# A nanobody against the helical face of Cro

The nanobody covered a largely helical surface of Cro, a DNA-binding transcriptional regulator from Burkholderiales. One helix supplied most of this site, presenting an aspartate, a row of nonpolar side chains and a tryptophan. The loop after it, the end of an earlier helix and the amino terminus formed the borders.

Target sequence: MTIRKTEAIEMLGGSTREVAAALGVSYQAVDKWPDVLSDKVADRVLAAWTRRNVEGLPPPFAKSASQPQSGQEAVHG

Starting nanobody: QVQLVESGGGLVQAGGSLRLSCAASGFTDDINVMAWFRRAPGKEREFVAYIIVSSGSTEYTDSVKGRFTISRDHAKNTVSLQMNSLRPEDTAVYYCAKFVPIGPKAEEYWGQGTRVTVSA

Structure prediction before any mutation:
């Protein structure tokens, strides 16, 4: 699976700030993403996009997902 | 030509189990979310579970957590829903769906549905 940073930005609102808000991470975390996203980051992007685009899904996962077992800023690329 | 085909529905007694399958064919992309939705008689369609096919990450609606499991089989290009401890309120037509991003929007694909009836 391959999602580019530019595609993720387009999917989640069109700006780094909007992507950061959608994922519950810092602006700087998104700003530092590589051109091609890791599988973990791509999964979070796709999940956030899905919640926006499919009616009836559970509440956004931003706060719950931001406490993964692996620690802070889990979407570092 | 893209298709989603559900199977595995049927009649089962409360407390029983069923396994639904969704075969996906004709898709050329590998970025996707697959999901199960259900429509009970006289009600609106509701979300049941999704899986991000590439990673296996899953999410469930609260009423099925601990009872239903969504899974994938890359070799068979299928997604399954194992339904355990079934209750009469799980009676519905179950639909498989696939969501493919097109920028901020989704291209949606839906199966025809498979009927599950849970008798008291």

Every structure and binding effect described here was predicted by computation, not measured. Residues are numbered sequentially along each chain, without an antibody numbering scheme. Each step made one or more substitutions in the incumbent, the best design up to that point.

## CDR3 and the target's tryptophan

The first step was Ala106Gly, in the binder's CDR3 loop, where alanine rested against target Trp49 and Asn53. The variant scored level with the incumbent and was set aside. Glycine only grazed Trp49, and binder Ser55 lost its packing against target Asp43, so these contacts apparently contributed little.

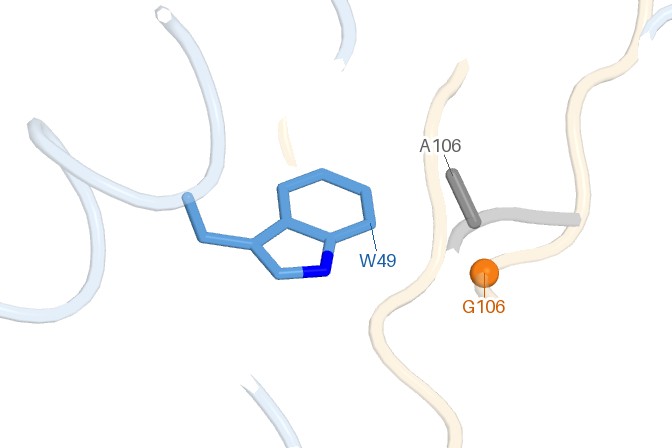
Ala106Gly beside target Trp49, with the old side chain in gray, the new residue in orange and the target in blue. In every panel, a dashed line is a polar contact in that particular model; the text counts only contacts that most of the models share.

Pro104Arg replaced a proline whose backbone formed hydrogen bonds with target Trp49 and Asn53. Predicted binding was essentially unchanged, and the incumbent stayed. In a shifted pose, arginine merely brushed target Glu10 and Met11, while binder Ser55 lost its hydrogen bond to target Asp43. The contacts did not explain why these losses cost so little.

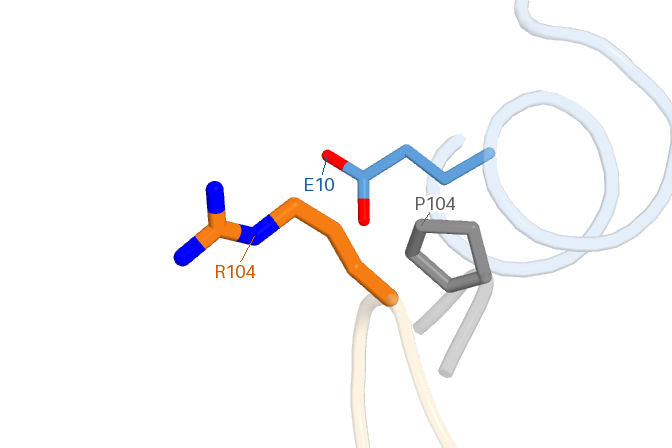
Pro104Arg near target Glu10.

The next step combined Ser55Asp, Gly103Ile and Ala106Asp. The serine had packed against and hydrogen-bonded to target Asp43, the glycine backbone had bonded to target Trp49, and the alanine had touched Trp49 and Asn53. This variant came out behind in the prediction, with no reliable placement on Cro. Repulsion between aspartates, crowding at the glycine site and a charge beside the tryptophan were all plausible causes, but could not be separated.

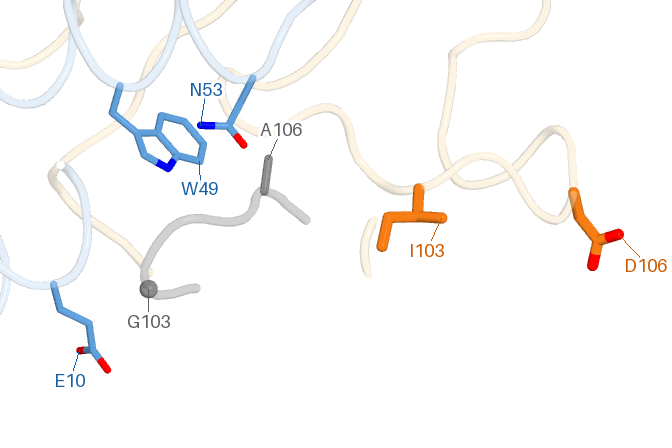
Gly103Ile and Ala106Asp with target Glu10, Trp49 and Asn53.

Asp30Trp, Pro101Val and Ala106Met also came together. The aspartate, in CDR1, had no persistent partner, whereas the proline lay against target Met11 and Trp49, and the alanine against Trp49 and Asn53. The set was predicted to impair binding, and its pose was uncertain. New side chains may have fitted poorly around the tryptophan, although no single substitution could be blamed.

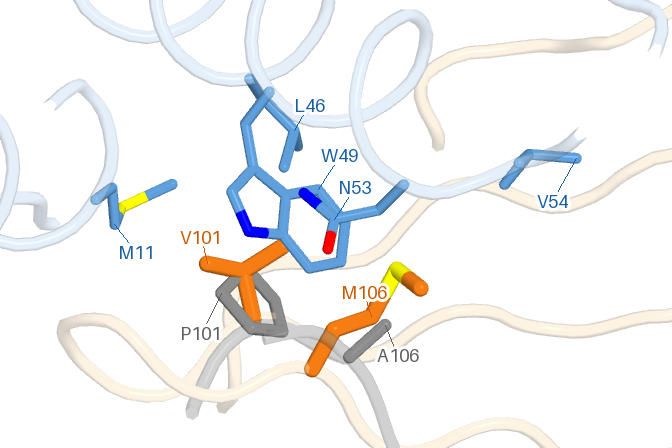
Ala106Met and Pro101Val among target Met11, Leu46, Trp49 and Asn53.

Pro104Ser returned to the proline whose backbone bonded to target Trp49 and Asn53. It scored about the same as the starting design, which remained the incumbent. Serine kept the Asn53 bond and exchanged the Trp49 bond for one to the backbone of target Glu10. Because these were main-chain contacts, the side chain probably mattered little.

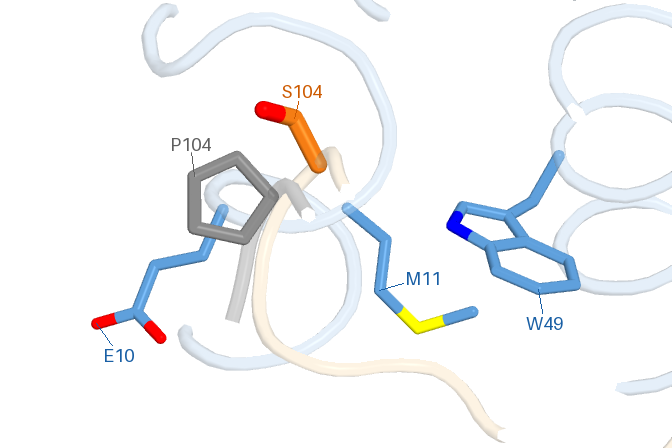
Pro104Ser with target Glu10, Met11 and Trp49.

## CDR2, CDR1 and the near end of the main helix

Ser57Arg changed a CDR2 serine that lay just within reach of target Asp43. The variant scored far above the incumbent and replaced it. Arginine formed a salt bridge with Asp43 and packed against target Ala47. Its length and charge likely suited this spot, letting the positive tip meet the carboxylate while the side chain covered a small nonpolar patch.

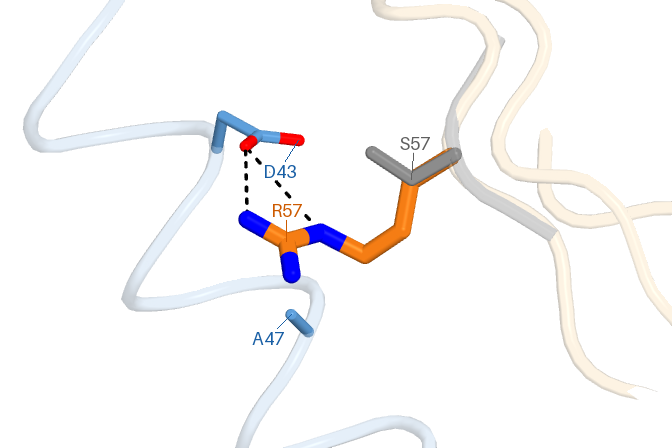
Ser57Arg with target Asp43 and Ala47.

With Arg57 carried forward, Ile31Val, Ala106Ser and Tyr109Leu were made together. The isoleucine had touched target Leu46, the alanine target Trp49 and Asn53, and the tyrosine nothing consistently. The prediction put this variant behind. Valine reached target Met1 as well as Leu46, but neither serine nor leucine held a contact. The pose moved, adding packing against target Ile3, Leu46 and Glu55 while breaking the backbone hydrogen bonds of binder Gly103 and Pro104. A looser hold around Trp49 may have outweighed the added packing.

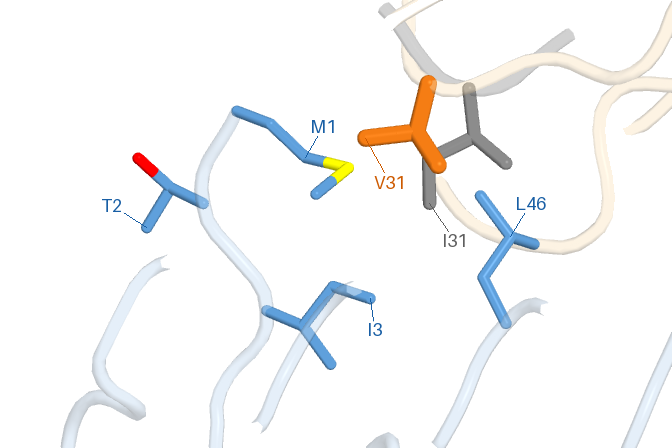
Ile31Val among target Met1, Thr2, Ile3 and Leu46.

## CDR3 and the far end of the main helix

Phe99Pro replaced an aromatic ring that lay against target Trp49, Val54 and Leu57. It was predicted to impair binding severely, and no dependable pose emerged. Proline offers less nonpolar surface and restricts the backbone, so it could have both emptied this patch and distorted the base of CDR3.

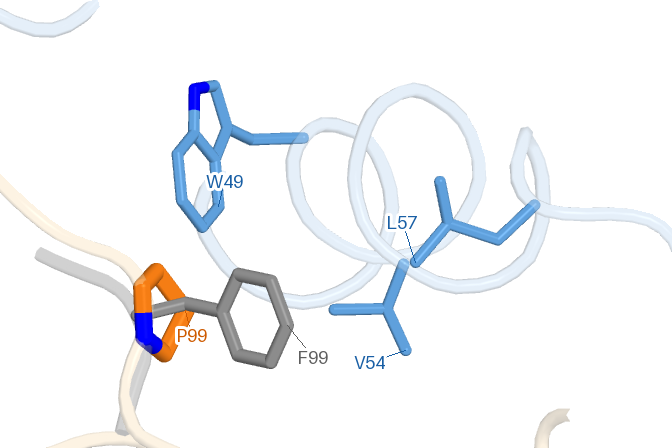
Phe99Pro with target Trp49, Val54 and Leu57.

Pro104Thr again altered the residue whose main chain bonded to target Trp49 and Asn53. The result was a predicted tie, so proline stayed. Like serine, threonine made backbone hydrogen bonds to target Glu10 and Asn53, supporting the idea that this position accepted varied side chains.

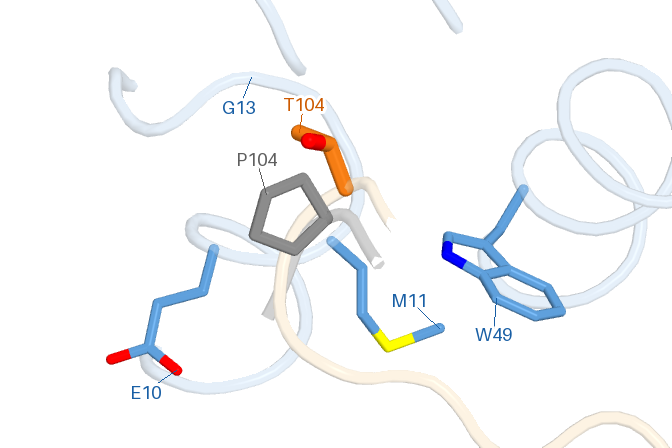
Pro104Thr near target Glu10, Met11, Gly13 and Trp49.

Phe99Leu exchanged the ring touching target Trp49, Val54 and Leu57 for a branched aliphatic group. This variant came out ahead in the prediction and became the incumbent. Leucine packed only against Trp49, but the pose shifted, bringing binder Glu59 against target Arg51 and easing binder Ser54 away from target Met1. A smaller, still hydrophobic residue may have let the whole nanobody settle more favorably.

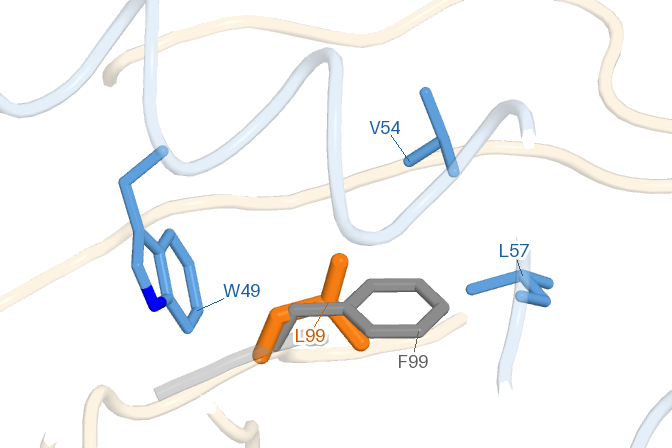
Phe99Leu with target Trp49, Val54 and Leu57.

## The rim of the interface

Ser54Ala, Val100Leu and Pro104Leu formed the next step. The serine had only grazed target Met1 and the valine target Trp49, while the proline held its backbone bonds to Trp49 and Asn53. The combination was predicted to improve binding, and all three substitutions were carried forward. In an adjusted pose, binder Ala54 and Ile52 packed against target Met1 as binder Ile31 left it. Binder Leu100 remained marginal, whereas Leu104 kept the proline's bonds and added one to the backbone of target Glu10. Binder Arg57 also no longer sat close to the like charge of target Arg51. Better nonpolar cover of Met1 was one possible reason, but no substitution was isolated.

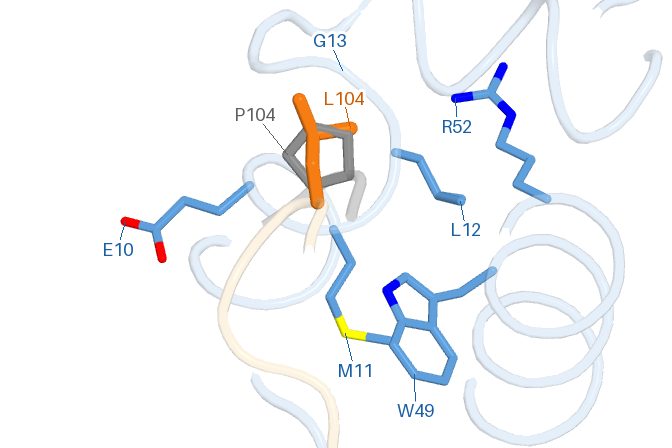
Pro104Leu among target Glu10, Met11, Trp49 and Arg52.

Ile52Val, Ser55Arg and Arg57Ser all fell in CDR2. The isoleucine had contacted target Met1, Leu46 and Ala47, the serine had hydrogen-bonded to target Asp43, and the arginine had paired with Asp43 and covered Ala47. The variant scored far below the incumbent. Valine lost Met1, the new Arg55 lay against target Asp39, Lys40 and Asp43 without a salt bridge, and binder Ser57 offered Asp43 only a hydrogen bond. As the pose moved, binder Tyr50 gained contacts with target Ala47 and Arg51, but binder Glu59 lost its packing and salt bridge with Arg51. The missing charge pairs probably contributed, consistent with the earlier effect of Ser57Arg alone.

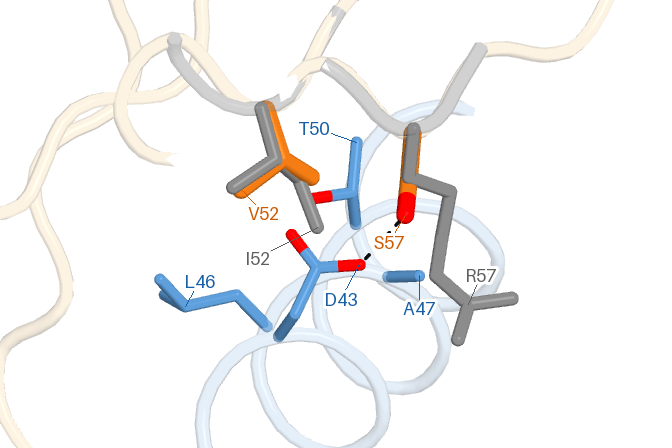
Ile52Val and Arg57Ser with target Asp43, Leu46, Ala47 and Thr50.

Glu59Trp, Leu100Val and Glu108Tyr followed. Binder Glu59 had formed a salt bridge with target Arg51 and touched target Leu57, the leucine had skimmed target Trp49, and binder Glu108 had no lasting contact. Predicted binding fell, and the set was dropped. In a shifted pose, the new tryptophan lay against Arg51, valine still skimmed Trp49, and tyrosine hydrogen-bonded to the backbone of target Asn53, which binder Ala106 now also touched. These gains perhaps failed to repay the lost salt bridge.

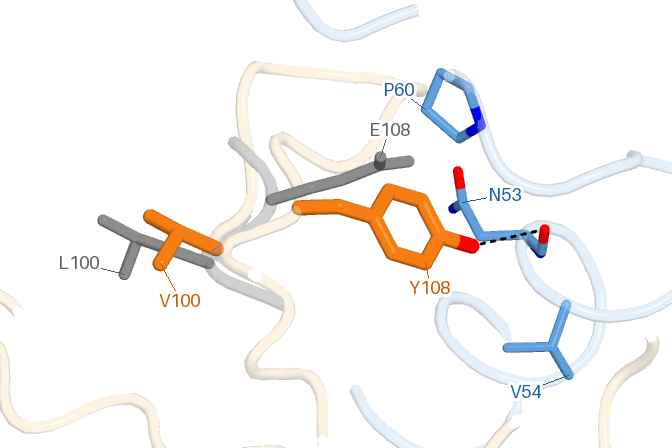
Glu108Tyr and Leu100Val with target Asn53, Val54 and Pro60.

## The nonpolar center and its neighbors

Pro101Leu changed the CDR3 residue nestled against target Met11 and Trp49. It came out far behind in the prediction and could not be placed with confidence. Since leucine is also hydrophobic, the position probably depended on proline's compact shape or its restraint of the loop.

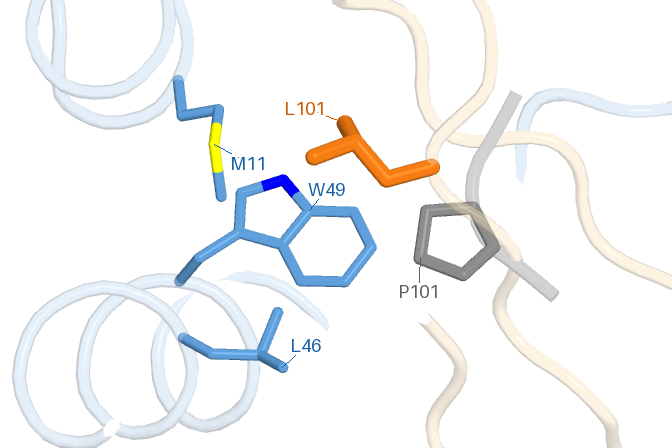
Pro101Leu among target Met11, Leu46 and Trp49.

Tyr50Asp replaced a CDR2 ring that rested on target Thr50 and Leu57. The prediction showed a large impairment of binding, with no trustworthy pose. A short, charged side chain would be expected to leave that surface uncovered and to pay a penalty for burial beside leucine.

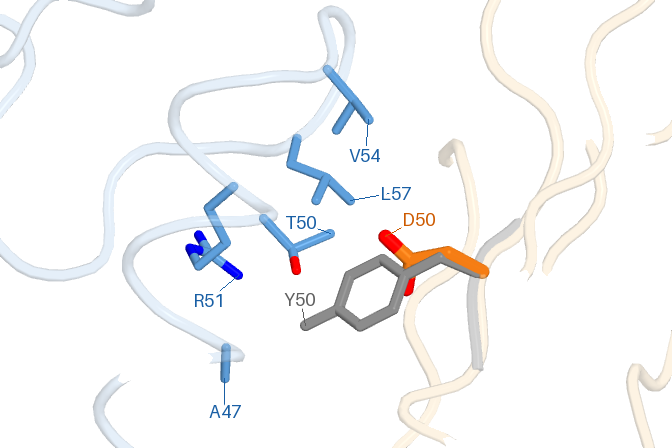
Tyr50Asp with target Ala47, Thr50, Arg51, Val54 and Leu57.

Ile31Val, Leu100Val and Leu104Pro were tried together. The isoleucine had packed against target Ile3 and Leu46, binder Leu100 had brushed target Trp49, and the backbone of binder Leu104 had bonded to target Glu10, Trp49 and Asn53. The variant scored on a par with the incumbent, which was retained. The pose shifted, the Ile3 contact and Glu10 bond disappeared, and binder Arg57 again approached target Arg51. None of these details therefore seemed decisive, a reason for caution in crediting either leucine with the earlier gain.

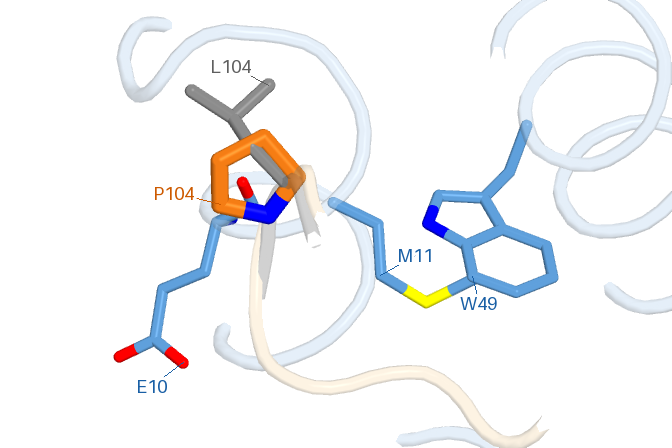
Leu104Pro with target Glu10, Met11 and Trp49.

Another step joined Ile52Val, Leu100Val and Gly103Ala. The isoleucine had covered target Met1, Leu46 and Ala47, while the leucine lightly touched target Trp49 and the glycine backbone hydrogen-bonded to it. The set was predicted to impair binding greatly, and its pose was unresolved. Leu100Val had just been tolerated in other company, so suspicion fell on reduced packing at binder position 52 or the added methyl group at 103.

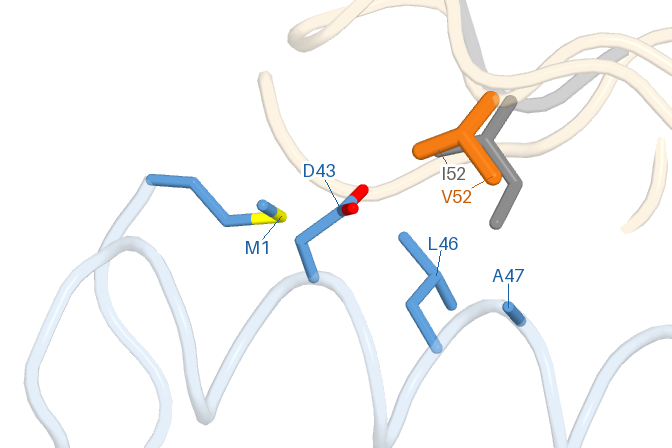
Ile52Val among target Met1, Asp43, Leu46 and Ala47.

Leu99Gly removed a side chain that pressed against target Trp49. The variant scored far below the incumbent, with no reliable pose. Glycine likely left a gap and loosened the loop, suggesting that the advantage of leucine over phenylalanine did not extend to ever smaller residues.

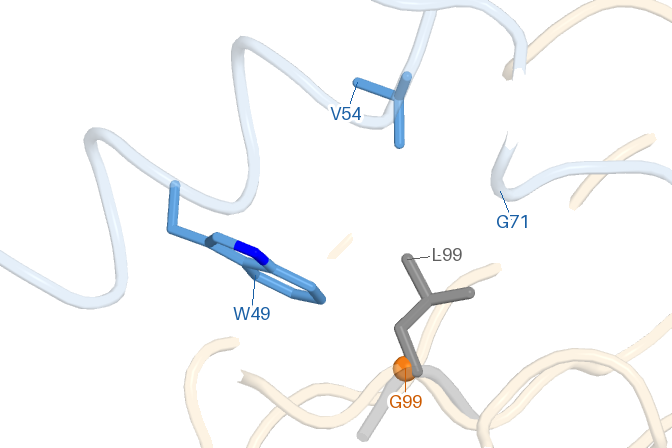
Leu99Gly with target Trp49, Val54 and Gly71.

Ala54Val, Leu99Asp and Leu104Tyr changed, respectively, a residue packed against target Met1, one packed against target Trp49, and one whose backbone bonded to target Glu10, Trp49 and Asn53. This variant fell far behind in the prediction, and its contacts could not be assigned. A carboxylate at binder position 99 was a likely cause, given the other variants there, although the accompanying substitutions could have contributed.

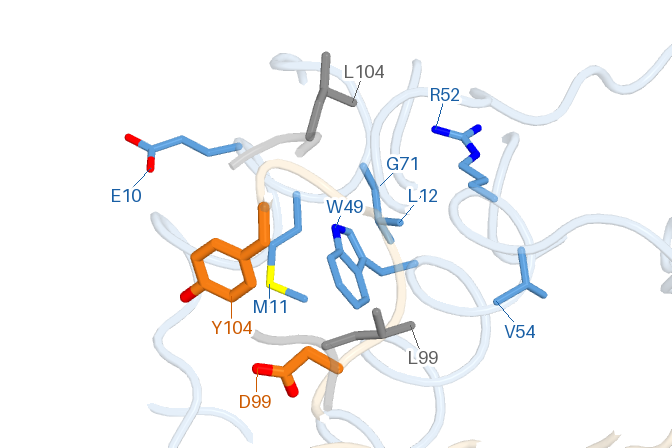
Leu104Tyr and Leu99Asp with target Glu10, Met11, Trp49, Arg52 and Val54.

## The whole interface

The best design carried Ser54Ala, Ser57Arg, Phe99Leu, Val100Leu and Pro104Leu. It scored far above the starting nanobody, and its interface was predicted with confidence.

Final nanobody: QVQLVESGGGLVQAGGSLRLSCAASGFTDDINVMAWFRRAPGKEREFVAYIIVASGRTEYTDSVKGRFTISRDHAKNTVSLQMNSLRPEDTAVYYCAKLLPIGLKAEEYWGQGTRVTVSA

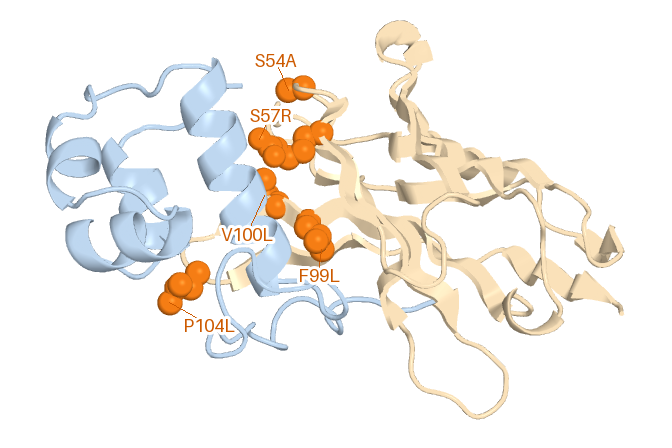
The final complex, with Cro in pale blue, the nanobody in pale orange and the side chains that differ from the start as orange spheres.

The predictions favored a closely fitted nonpolar center flanked by complementary charges. The clearest evidence supported arginine at binder position 57 to pair with target Asp43, a medium-sized hydrophobic residue such as leucine at 99 against target Trp49, proline at 101 against target Met11 and Trp49, and tyrosine at 50 over target Thr50 and Leu57. Combined substitutions gave weaker support for keeping binder Ile52, Ser55, Glu59 and Gly103, and for alanine at 54 beside target Met1. Binder Val33, Phe37 and Phe47 added nonpolar contacts but were never varied, while position 104 accepted very different side chains.

The predictions disfavored glycine or proline at binder position 99, leucine at 101 and aspartate at 50. Variants that gave up the salt bridges to target Asp43 or Arg51, enlarged binder Gly103 or put an acidic residue near target Trp49 also fell behind, although each carried other substitutions as well.